Interviewer: The target is CRISPR system Cascade subunit CasB, from Actinomycetes.

Target sequence: MSSDSRESRFYWTRHTTGDGRWIRAGDGNGMPPGADLAKLRRGLGREPGDVPEMWRFYTTLNREGNKTAWLAGEHDALALFALHQQSQSRPMHRAGVGLGTAVRALRNFNGDGAQKQSNDRGTPKQDRIEAVDRRFAAAATASSRSELVLHLRGLITQLRGVGQGLDYTALHKDLANWEKPEEASKIRRRWGSQYFVDRTISKPSASSAEEDQK

Starting binder: MSEATREALRAFLSALTRRERWEYFLDAAAEARRRGIPFDEERWRRADRSPRFIDELIDFIDRL

Co-folded model of the target and the binder:
Amino acid sequence: MSSDSRESRFYWTRHTTGDGRWIRAGDGNGMPPGADLAKLRRGLGREPGDVPEMWRFYTTLNREGNKTAWLAGEHDALALFALHQQSQSRPMHRAGVGLGTAVRALRNFNGDGAQKQSNDRGTPKQDRIEAVDRRFAAAATASSRSELVLHLRGLITQLRGVGQGLDYTALHKDLANWEKPEEASKIRRRWGSQYFVDRTISKPSASSAEEDQK
Amino acid sequence: MSEATREALRAFLSALTRRERWEYFLDAAAEARRRGIPFDEERWRRADRSPRFIDELIDFIDRL
Repeated sequence: MSSDSRESRFYWTRHTTGDGRWIRAGDGNGMPPGADLAKLRRGLGREPGDVPEMWRFYTTLNREGNKTAWLAGEHDALALFALHQQSQSRPMHRAGVGLGTAVRALRNFNGDGAQKQSNDRGTPKQDRIEAVDRRFAAAATASSRSELVLHLRGLITQLRGVGQGLDYTALHKDLANWEKPEEASKIRRRWGSQYFVDRTISKPSASSAEEDQK
Repeated sequence: MSEATREALRAFLSALTRRERWEYFLDAAAEARRRGIPFDEERWRRADRSPRFIDELIDFIDRL
């Protein structure tokens, strides 16, 4: 099986192995250039094609330049990835970590640098958990891709704060399919199972390749 | 499970169709089996069309 096409297809896979390590090339550390991420973040809240600086990053743009669902999904995934990866030393693309799994990790995190609190009932942590639950439900019930991306921006900002990555290849497919009612229903179910049911342990993206890799 | 989490889960489940809620129960049942948590599958099959199905599913997920 050839792994080269997966690693080169989408921008986020060009820099990160599926297991969350940087792909070192030449004399670089493998991290996406900050200038690339800045250009990609300009796509937040914009339509495909409205941000010329992003055009060279698209992999699903056909020769006719048609705005397909796959391009729209890639546009939003690129922008969200750039938001997520901003100021992170670890890859935020993690193959196999679904959105619901990643967001569930926010419920278990002990705050942004705050001491663990012995009285966490009615605390900032409990308030954050309730806000995450509300934001997740709003994302999972969004009626359009635009509404979904609005909620994902909020969730991904929080994911960035704790260093939790997610599978952007899977997210791209879900964004591309969101406007198809039958597909959106399957996506909602999958995200909901990941978030409310699945006991798969979610962790922040590995801070080093040696810690979580064998 | 807090009441806010229950409301979020209820909102999510209410957005699904009945068939999708059944499939979601199947996901929860698979997790319960993995963890050795007992449940009566035939009772669930009989309750599939119950007006209380969503509330019962929330309670089931809360046990996980």

Designer: All structures and binding effects here come from computation, not measurement.

Interviewer: The binder's Phe12 rests against the target's Ala140, Gly192 and Phe196. Could Phe12→Glu give a tighter hold?

Designer: No, the predicted hold is looser, with no reliable placement for the binder. A charged carboxylate probably suits this nonpolar patch poorly. The starting design remains the parent.

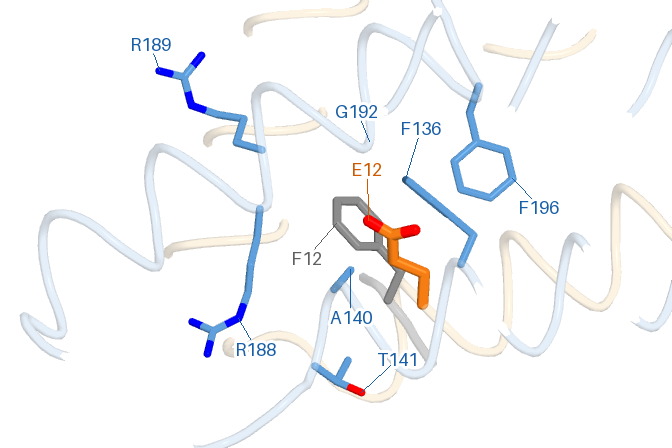
Phe12→Glu near Ala140, Gly192 and Phe196, with the old side chain gray, the new one orange and target residues blue. Each close-up shows one of several predicted models, with close polar atoms joined by dashes; the text counts only contacts that most of the models share.

Interviewer: If we swap in Phe12→Pro at that same patch, does the binder hold on differently?

Designer: Yes, it is predicted to lose hold, and its position is uncertain. Proline removes the broad ring and likely disturbs the first helix.

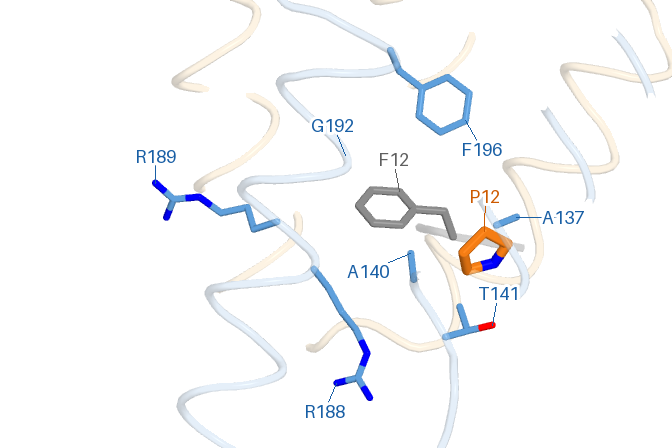
Phe12→Pro laid onto the parent's pose, near the target's Ala140, Gly192 and Phe196.

Interviewer: The binder's Ala15 touches the target's Thr141, Arg35 touches its Arg199, and Leu64 grazes its Val197 and Arg199. Suppose Ala15→Ser + Arg35→His + Leu64→Ala were present. Would binding be poorer?

Designer: No, it is predicted to be about as good. Without a dependable pose, I can't tell whether the substitutions are harmless or cancel out. The parent stays.

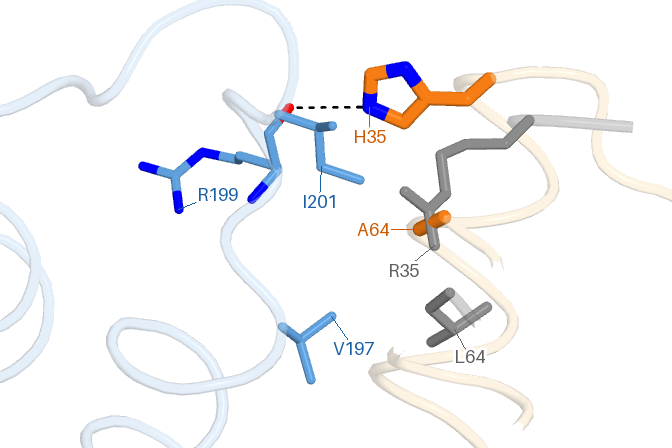
Arg35→His and Leu64→Ala beside the target's Val197 and Arg199.

Interviewer: Flanking Phe12, the binder's Leu9 meets the target's Phe196, and Ala28 meets its Val197. Tighter or looser after Leu9→Ile + Phe12→Lys + Ala28→Glu?

Designer: Looser, by prediction, with no trustworthy pose. Two charges at nonpolar contacts could be costly, though no single substitution can be blamed.

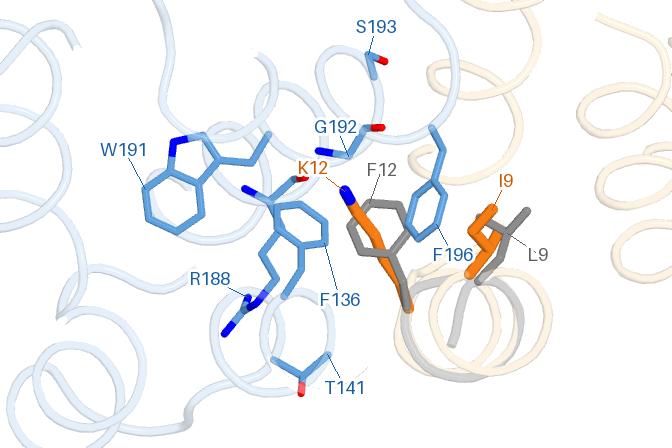
Phe12→Lys and Leu9→Ile laid onto the parent's pose, near the target's Gly192 and Phe196.

Interviewer: The binder's Glu20 hydrogen-bonds to the target's Ser185. Ala28 and Glu31 touch the target's Val197, with Glu31 near its like-charged Asp198. Would Glu20→Lys + Ala28→Leu + Glu31→Lys outcompete the parent?

Designer: No, it is expected to lose, and its placement is unclear. Any relief near Asp198 may be outweighed by putting lysines against an arginine-rich surface.

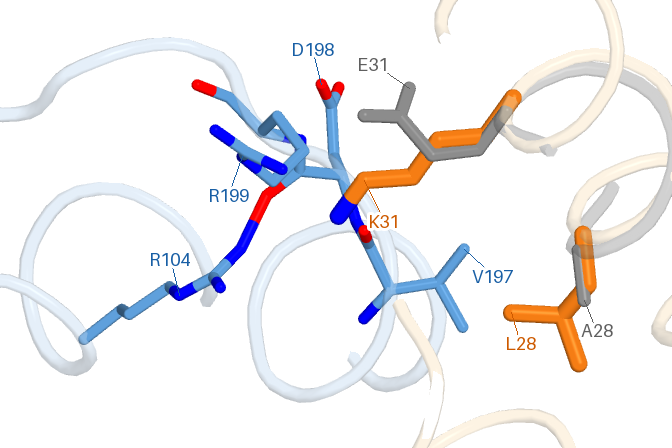
Glu31→Lys and Ala28→Leu laid onto the parent's pose, near the target's Val197 and Asp198.

Interviewer: Take the binder's Phe12 on the nonpolar patch again, with Arg35 and Leu64 by the target's Arg199. Would Phe12→Tyr + Arg35→Met + Leu64→Phe lose grip?

Designer: No, the predicted grip tightens greatly, making this the parent. Tyr12 keeps the ring's contacts and hydrogen-bonds to the backbone of the target's Arg188. Met35 lies against Arg199, and Phe64 against Val197 and Arg199. The added bond and the removal of a positive charge beside Arg199 may both help.

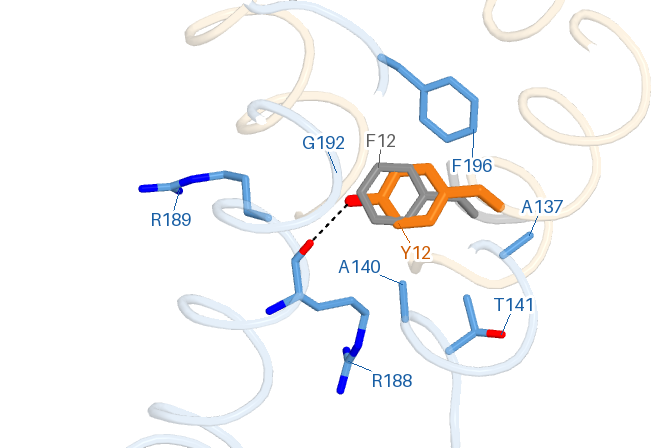
Phe12→Tyr among the target's Ala140, Arg188, Gly192 and Phe196.

Interviewer: Alongside Tyr12 and its new bond, the binder's Leu9 and Ile61 cover the target's Phe196 and Val197. Could Leu9→Glu + Tyr12→His + Ile61→Val tighten the hold?

Designer: No, the modelled hold is far looser, with no convincing pose. Together they probably strip too much nonpolar surface from around Phe196.

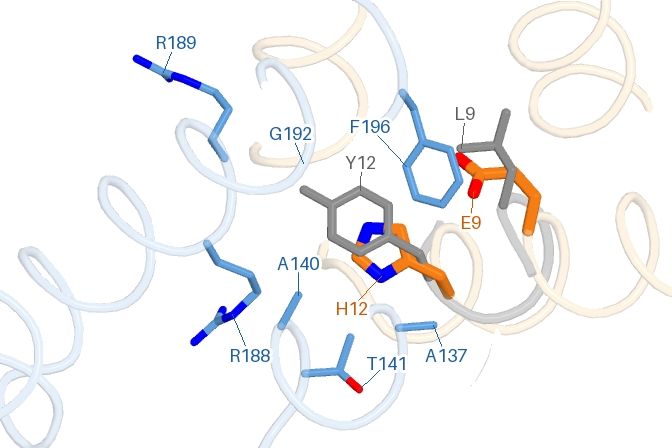
Tyr12→His and Leu9→Glu laid onto the parent's pose, near the target's Ala140, Arg188 and Phe196.

Interviewer: The binder's Ala15 sits against the target's Thr141. Does swapping in Ala15→Gly change the hold?

Designer: Yes, it is predicted to lose much of its hold, and no pose is reliable. Glycine removes the contacting methyl group and may loosen the helix.

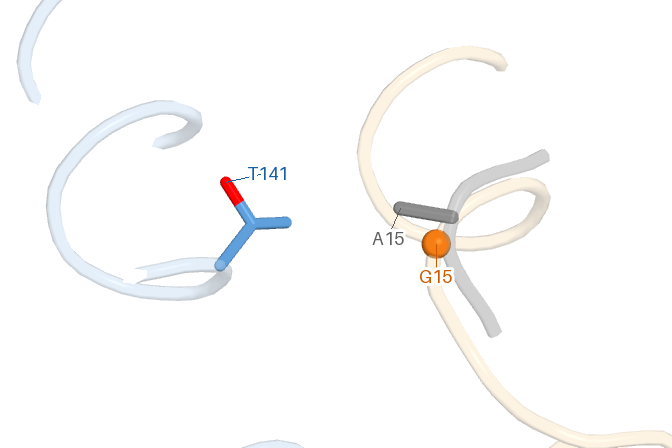
Ala15→Gly beside the target's Thr141.

Interviewer: The binder's terminal Phe64 leans on the target's Val197 and Arg199. Suppose Phe64→Leu were present. A poorer binder?

Designer: No, a better one in the prediction, and the new parent. Leu64 touches Arg199, which gains a hydrogen bond from the backbone of the binder's Ile61. The smaller side chain may let that end settle. Since this restores the starting residue, the earlier gain points to Tyr12, Met35 or both.

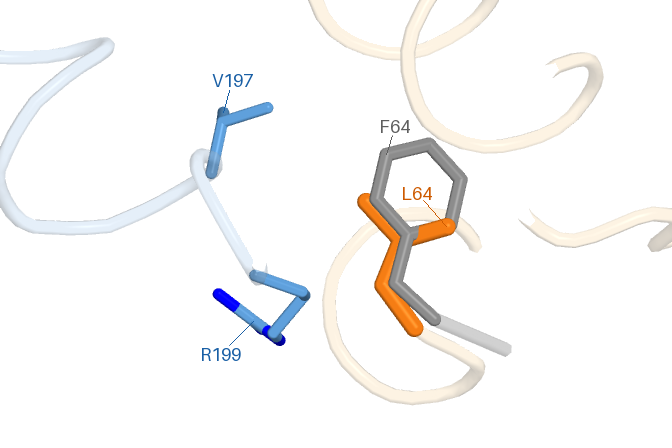
Phe64→Leu beside the target's Val197 and Arg199.

Interviewer: The binder's Asp27 forms a salt bridge with the target's Arg189 and a hydrogen bond with its Ser193. Tighter or looser after Asp27→Thr?

Designer: Much looser, as computed, with the binder's position in doubt. Neutral threonine cannot form the salt bridge, which likely anchors the second helix.

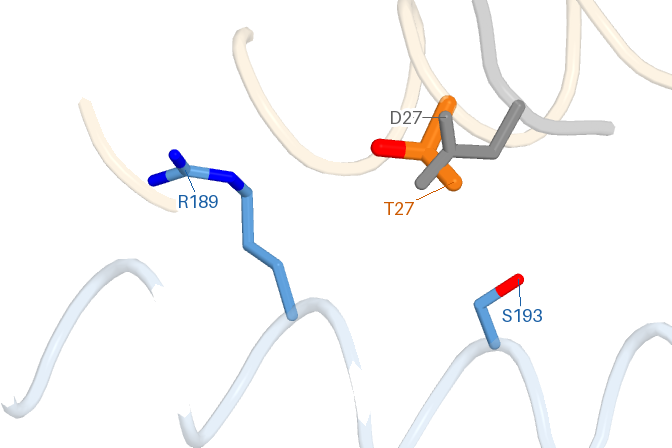
Asp27→Thr near the target's Arg189 and Ser193.

Interviewer: The binder's Leu64 lies along the target's Arg199. Would Leu64→Lys outcompete the parent?

Designer: No, it is expected to lose badly, and no clear pose emerges. The two positive charges probably repel.

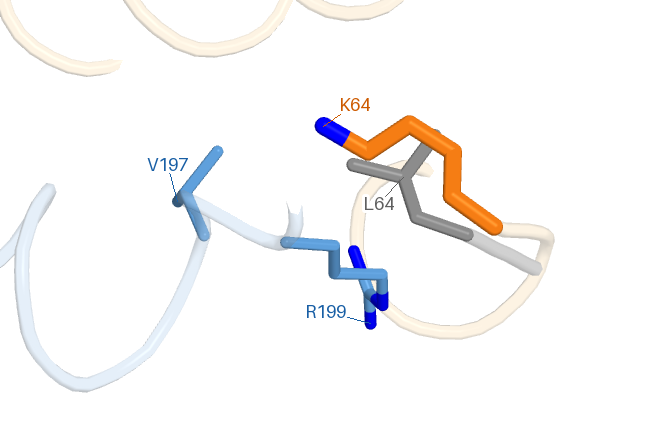
Leu64→Lys near the target's Val197 and Arg199.

Interviewer: The binder's Met35 also touches the target's Arg199. If Met35→Trp were made, would it lose grip?

Designer: Yes, the predicted grip loosens sharply. Trp35 reaches both Arg199 and the target's Lys203, but the backbone bond from the binder's Ile61 disappears. The bulky ring may disturb Arg199, so extra contact need not help.

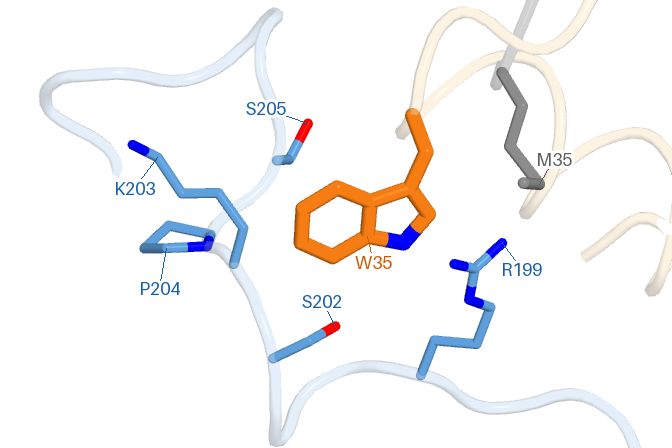
Met35→Trp near the target's Arg199 and Lys203.

Interviewer: The binder's Arg34 only brushes the target's Arg199 and Thr200. Could Arg34→Pro give a tighter hold?

Designer: No, a far looser one is predicted. Pro34 makes no lasting contact. Although the binder's Tyr24 gains contact with the target's Arg189, Asp27 loses its bond to the target's Ser193, and Thr5 its packing against the target's Asp133. Proline likely distorts the second helix, with effects across the interface.

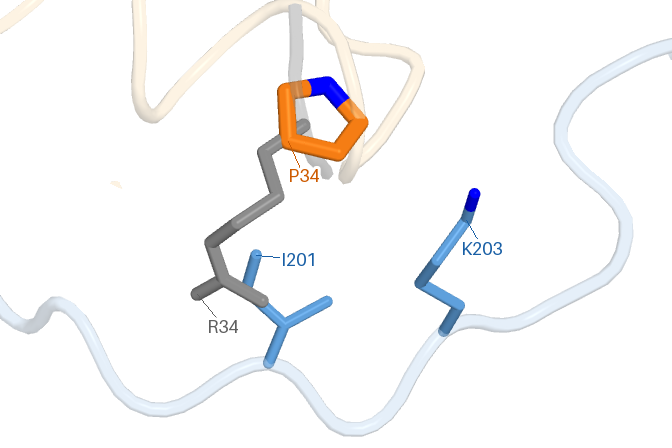
Arg34→Pro near the target's Ile201 and Lys203, with the old binder laid onto the new pose.

Interviewer: The binder's Ile61 touches the target's Val197 and bonds through its backbone to Arg199. Does swapping in Ile61→Thr change the hold?

Designer: Yes, it is predicted to hold better and becomes the parent. Thr61 only skims the target's Phe196 and Arg199. The binder's Tyr24 trades the target's Gly192 and Ser193 for Phe196, while Leu64 reaches Val197. With hydrogen bonds lost, these contacts don't readily explain the gain.

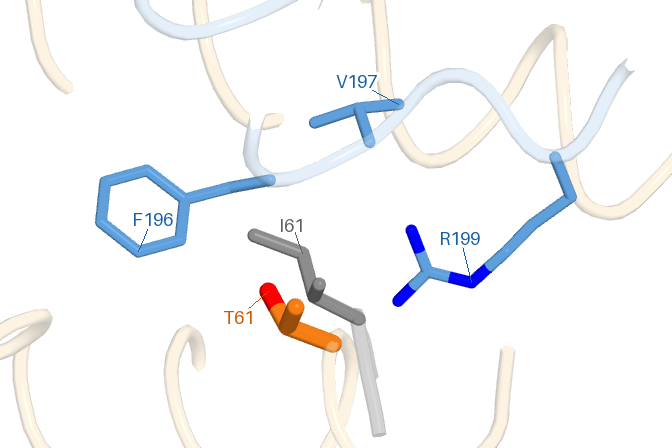
Ile61→Thr near the target's Phe196, Val197 and Arg199.

Interviewer: The binder's Leu9 touches the target's Phe196, Tyr12 covers the nonpolar patch and bonds to the target's Arg188, and Leu16 grazes that arginine. Suppose Leu9→Tyr + Tyr12→Ile + Leu16→Ile were present. Would binding be poorer?

Designer: No, predicted binding improves, so this becomes the parent. The binder shifts, with Tyr9 on the target's Phe196, Ile12 on its Phe136, Ala137 and Ala140, and Ile16 on its Ser185, Arg188 and Arg189. The backbone of the binder's Thr17 bonds to Ser185, while Glu20 loses its Ser185 bond and Arg188 salt bridge. Spreading the packing more widely may help, but the credit can't be divided.

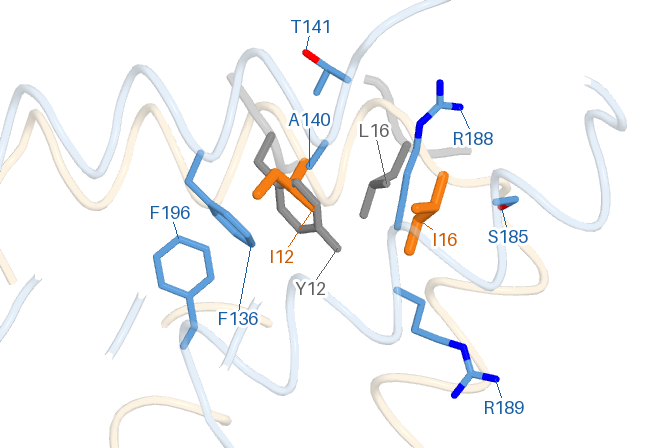
Tyr12→Ile and Leu16→Ile near the target's Phe136, Ala140, Ser185 and Arg188.

Interviewer: With the binder's Tyr9 against the target's Phe196, is binding tighter or looser after Tyr9→Asp?

Designer: Far looser in the model. Asp9 finds no stable partner, the binder moves, and its Thr5 stops packing against the target's Asp133. A short, charged side chain probably cannot cover Phe196 as leucine or tyrosine does.

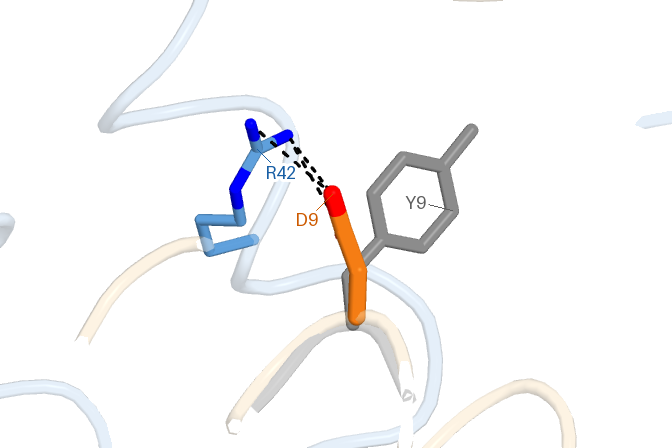
Tyr9→Asp with the target's Arg42, the old binder laid onto the new pose.

Interviewer: The binder's Tyr9 meets the target's Phe196, Ile12 its Phe136, Ala137 and Ala140, and Tyr24 its Arg189, Ser193 and Val197. Would Tyr9→Leu + Ile12→Phe + Tyr24→Leu outcompete the parent?

Designer: No, it is expected to lose by a wide margin. In a shifted pose, Leu9 and Phe12 both reach Phe196, but Leu24 keeps only Ser193. The binder's Thr5 and Thr17 lose their bonds to the target's Arg107 and Ser185. Losing the Tyr24 ring is a plausible cause, though it isn't tested alone.

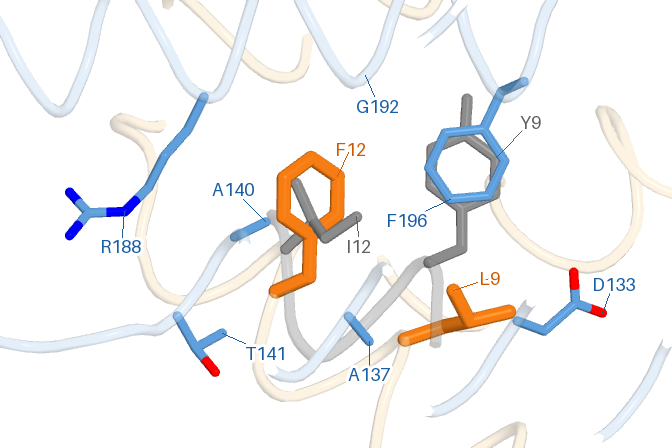
Ile12→Phe and Tyr9→Leu near the target's Ala137, Ala140 and Phe196.

Interviewer: Which design comes out best?

Designer: The one carrying Leu9→Tyr + Phe12→Ile + Leu16→Ile + Arg35→Met + Ile61→Thr relative to the start. It is predicted to bind far better, with a confidently modelled interface.

Final sequence: MSEATREAYRAILSAITRRERWEYFLDAAAEARRMGIPFDEERWRRADRSPRFIDELIDFTDRL

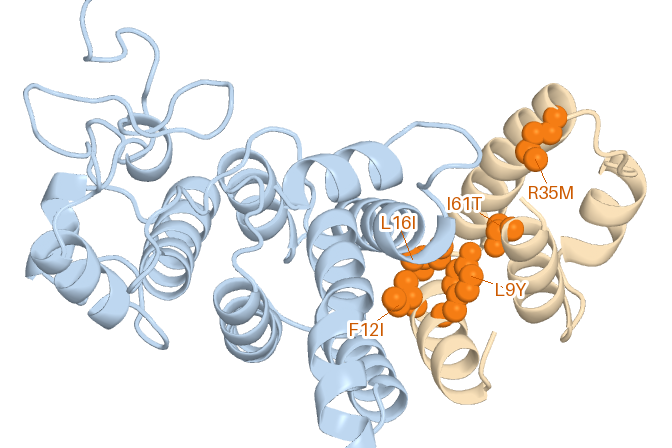
The final complex, with the target pale blue, the binder pale orange and side chains differing from the start as orange spheres.

Interviewer: What does this target want from a binder?

Designer: The predictions favor nonpolar cover for the target's Phe196 and the patch around Ala140, supplied by the binder's Tyr9 and Ile12, with Ala15 against the target's Thr141. The binder's Ile16 and Tyr24 extend that packing along the target's helix from Ser185 to Val197.

Around this, they favor acidic side chains at binder positions 20 and 27, pairing with the target's Arg189, and the binder's Thr5 bonding to the target's Arg107 and Asp133. Near the target's Val197 and Arg199, they prefer uncharged residues of moderate size, namely the binder's Met35, Thr61 and Leu64, though only Thr61 keeps a clear contact in the final model.

They disfavor charges at binder positions 9 and 12, lysine at 64, large rings at 35 or 64, loss of Asp27, and proline or glycine at the helical positions tried.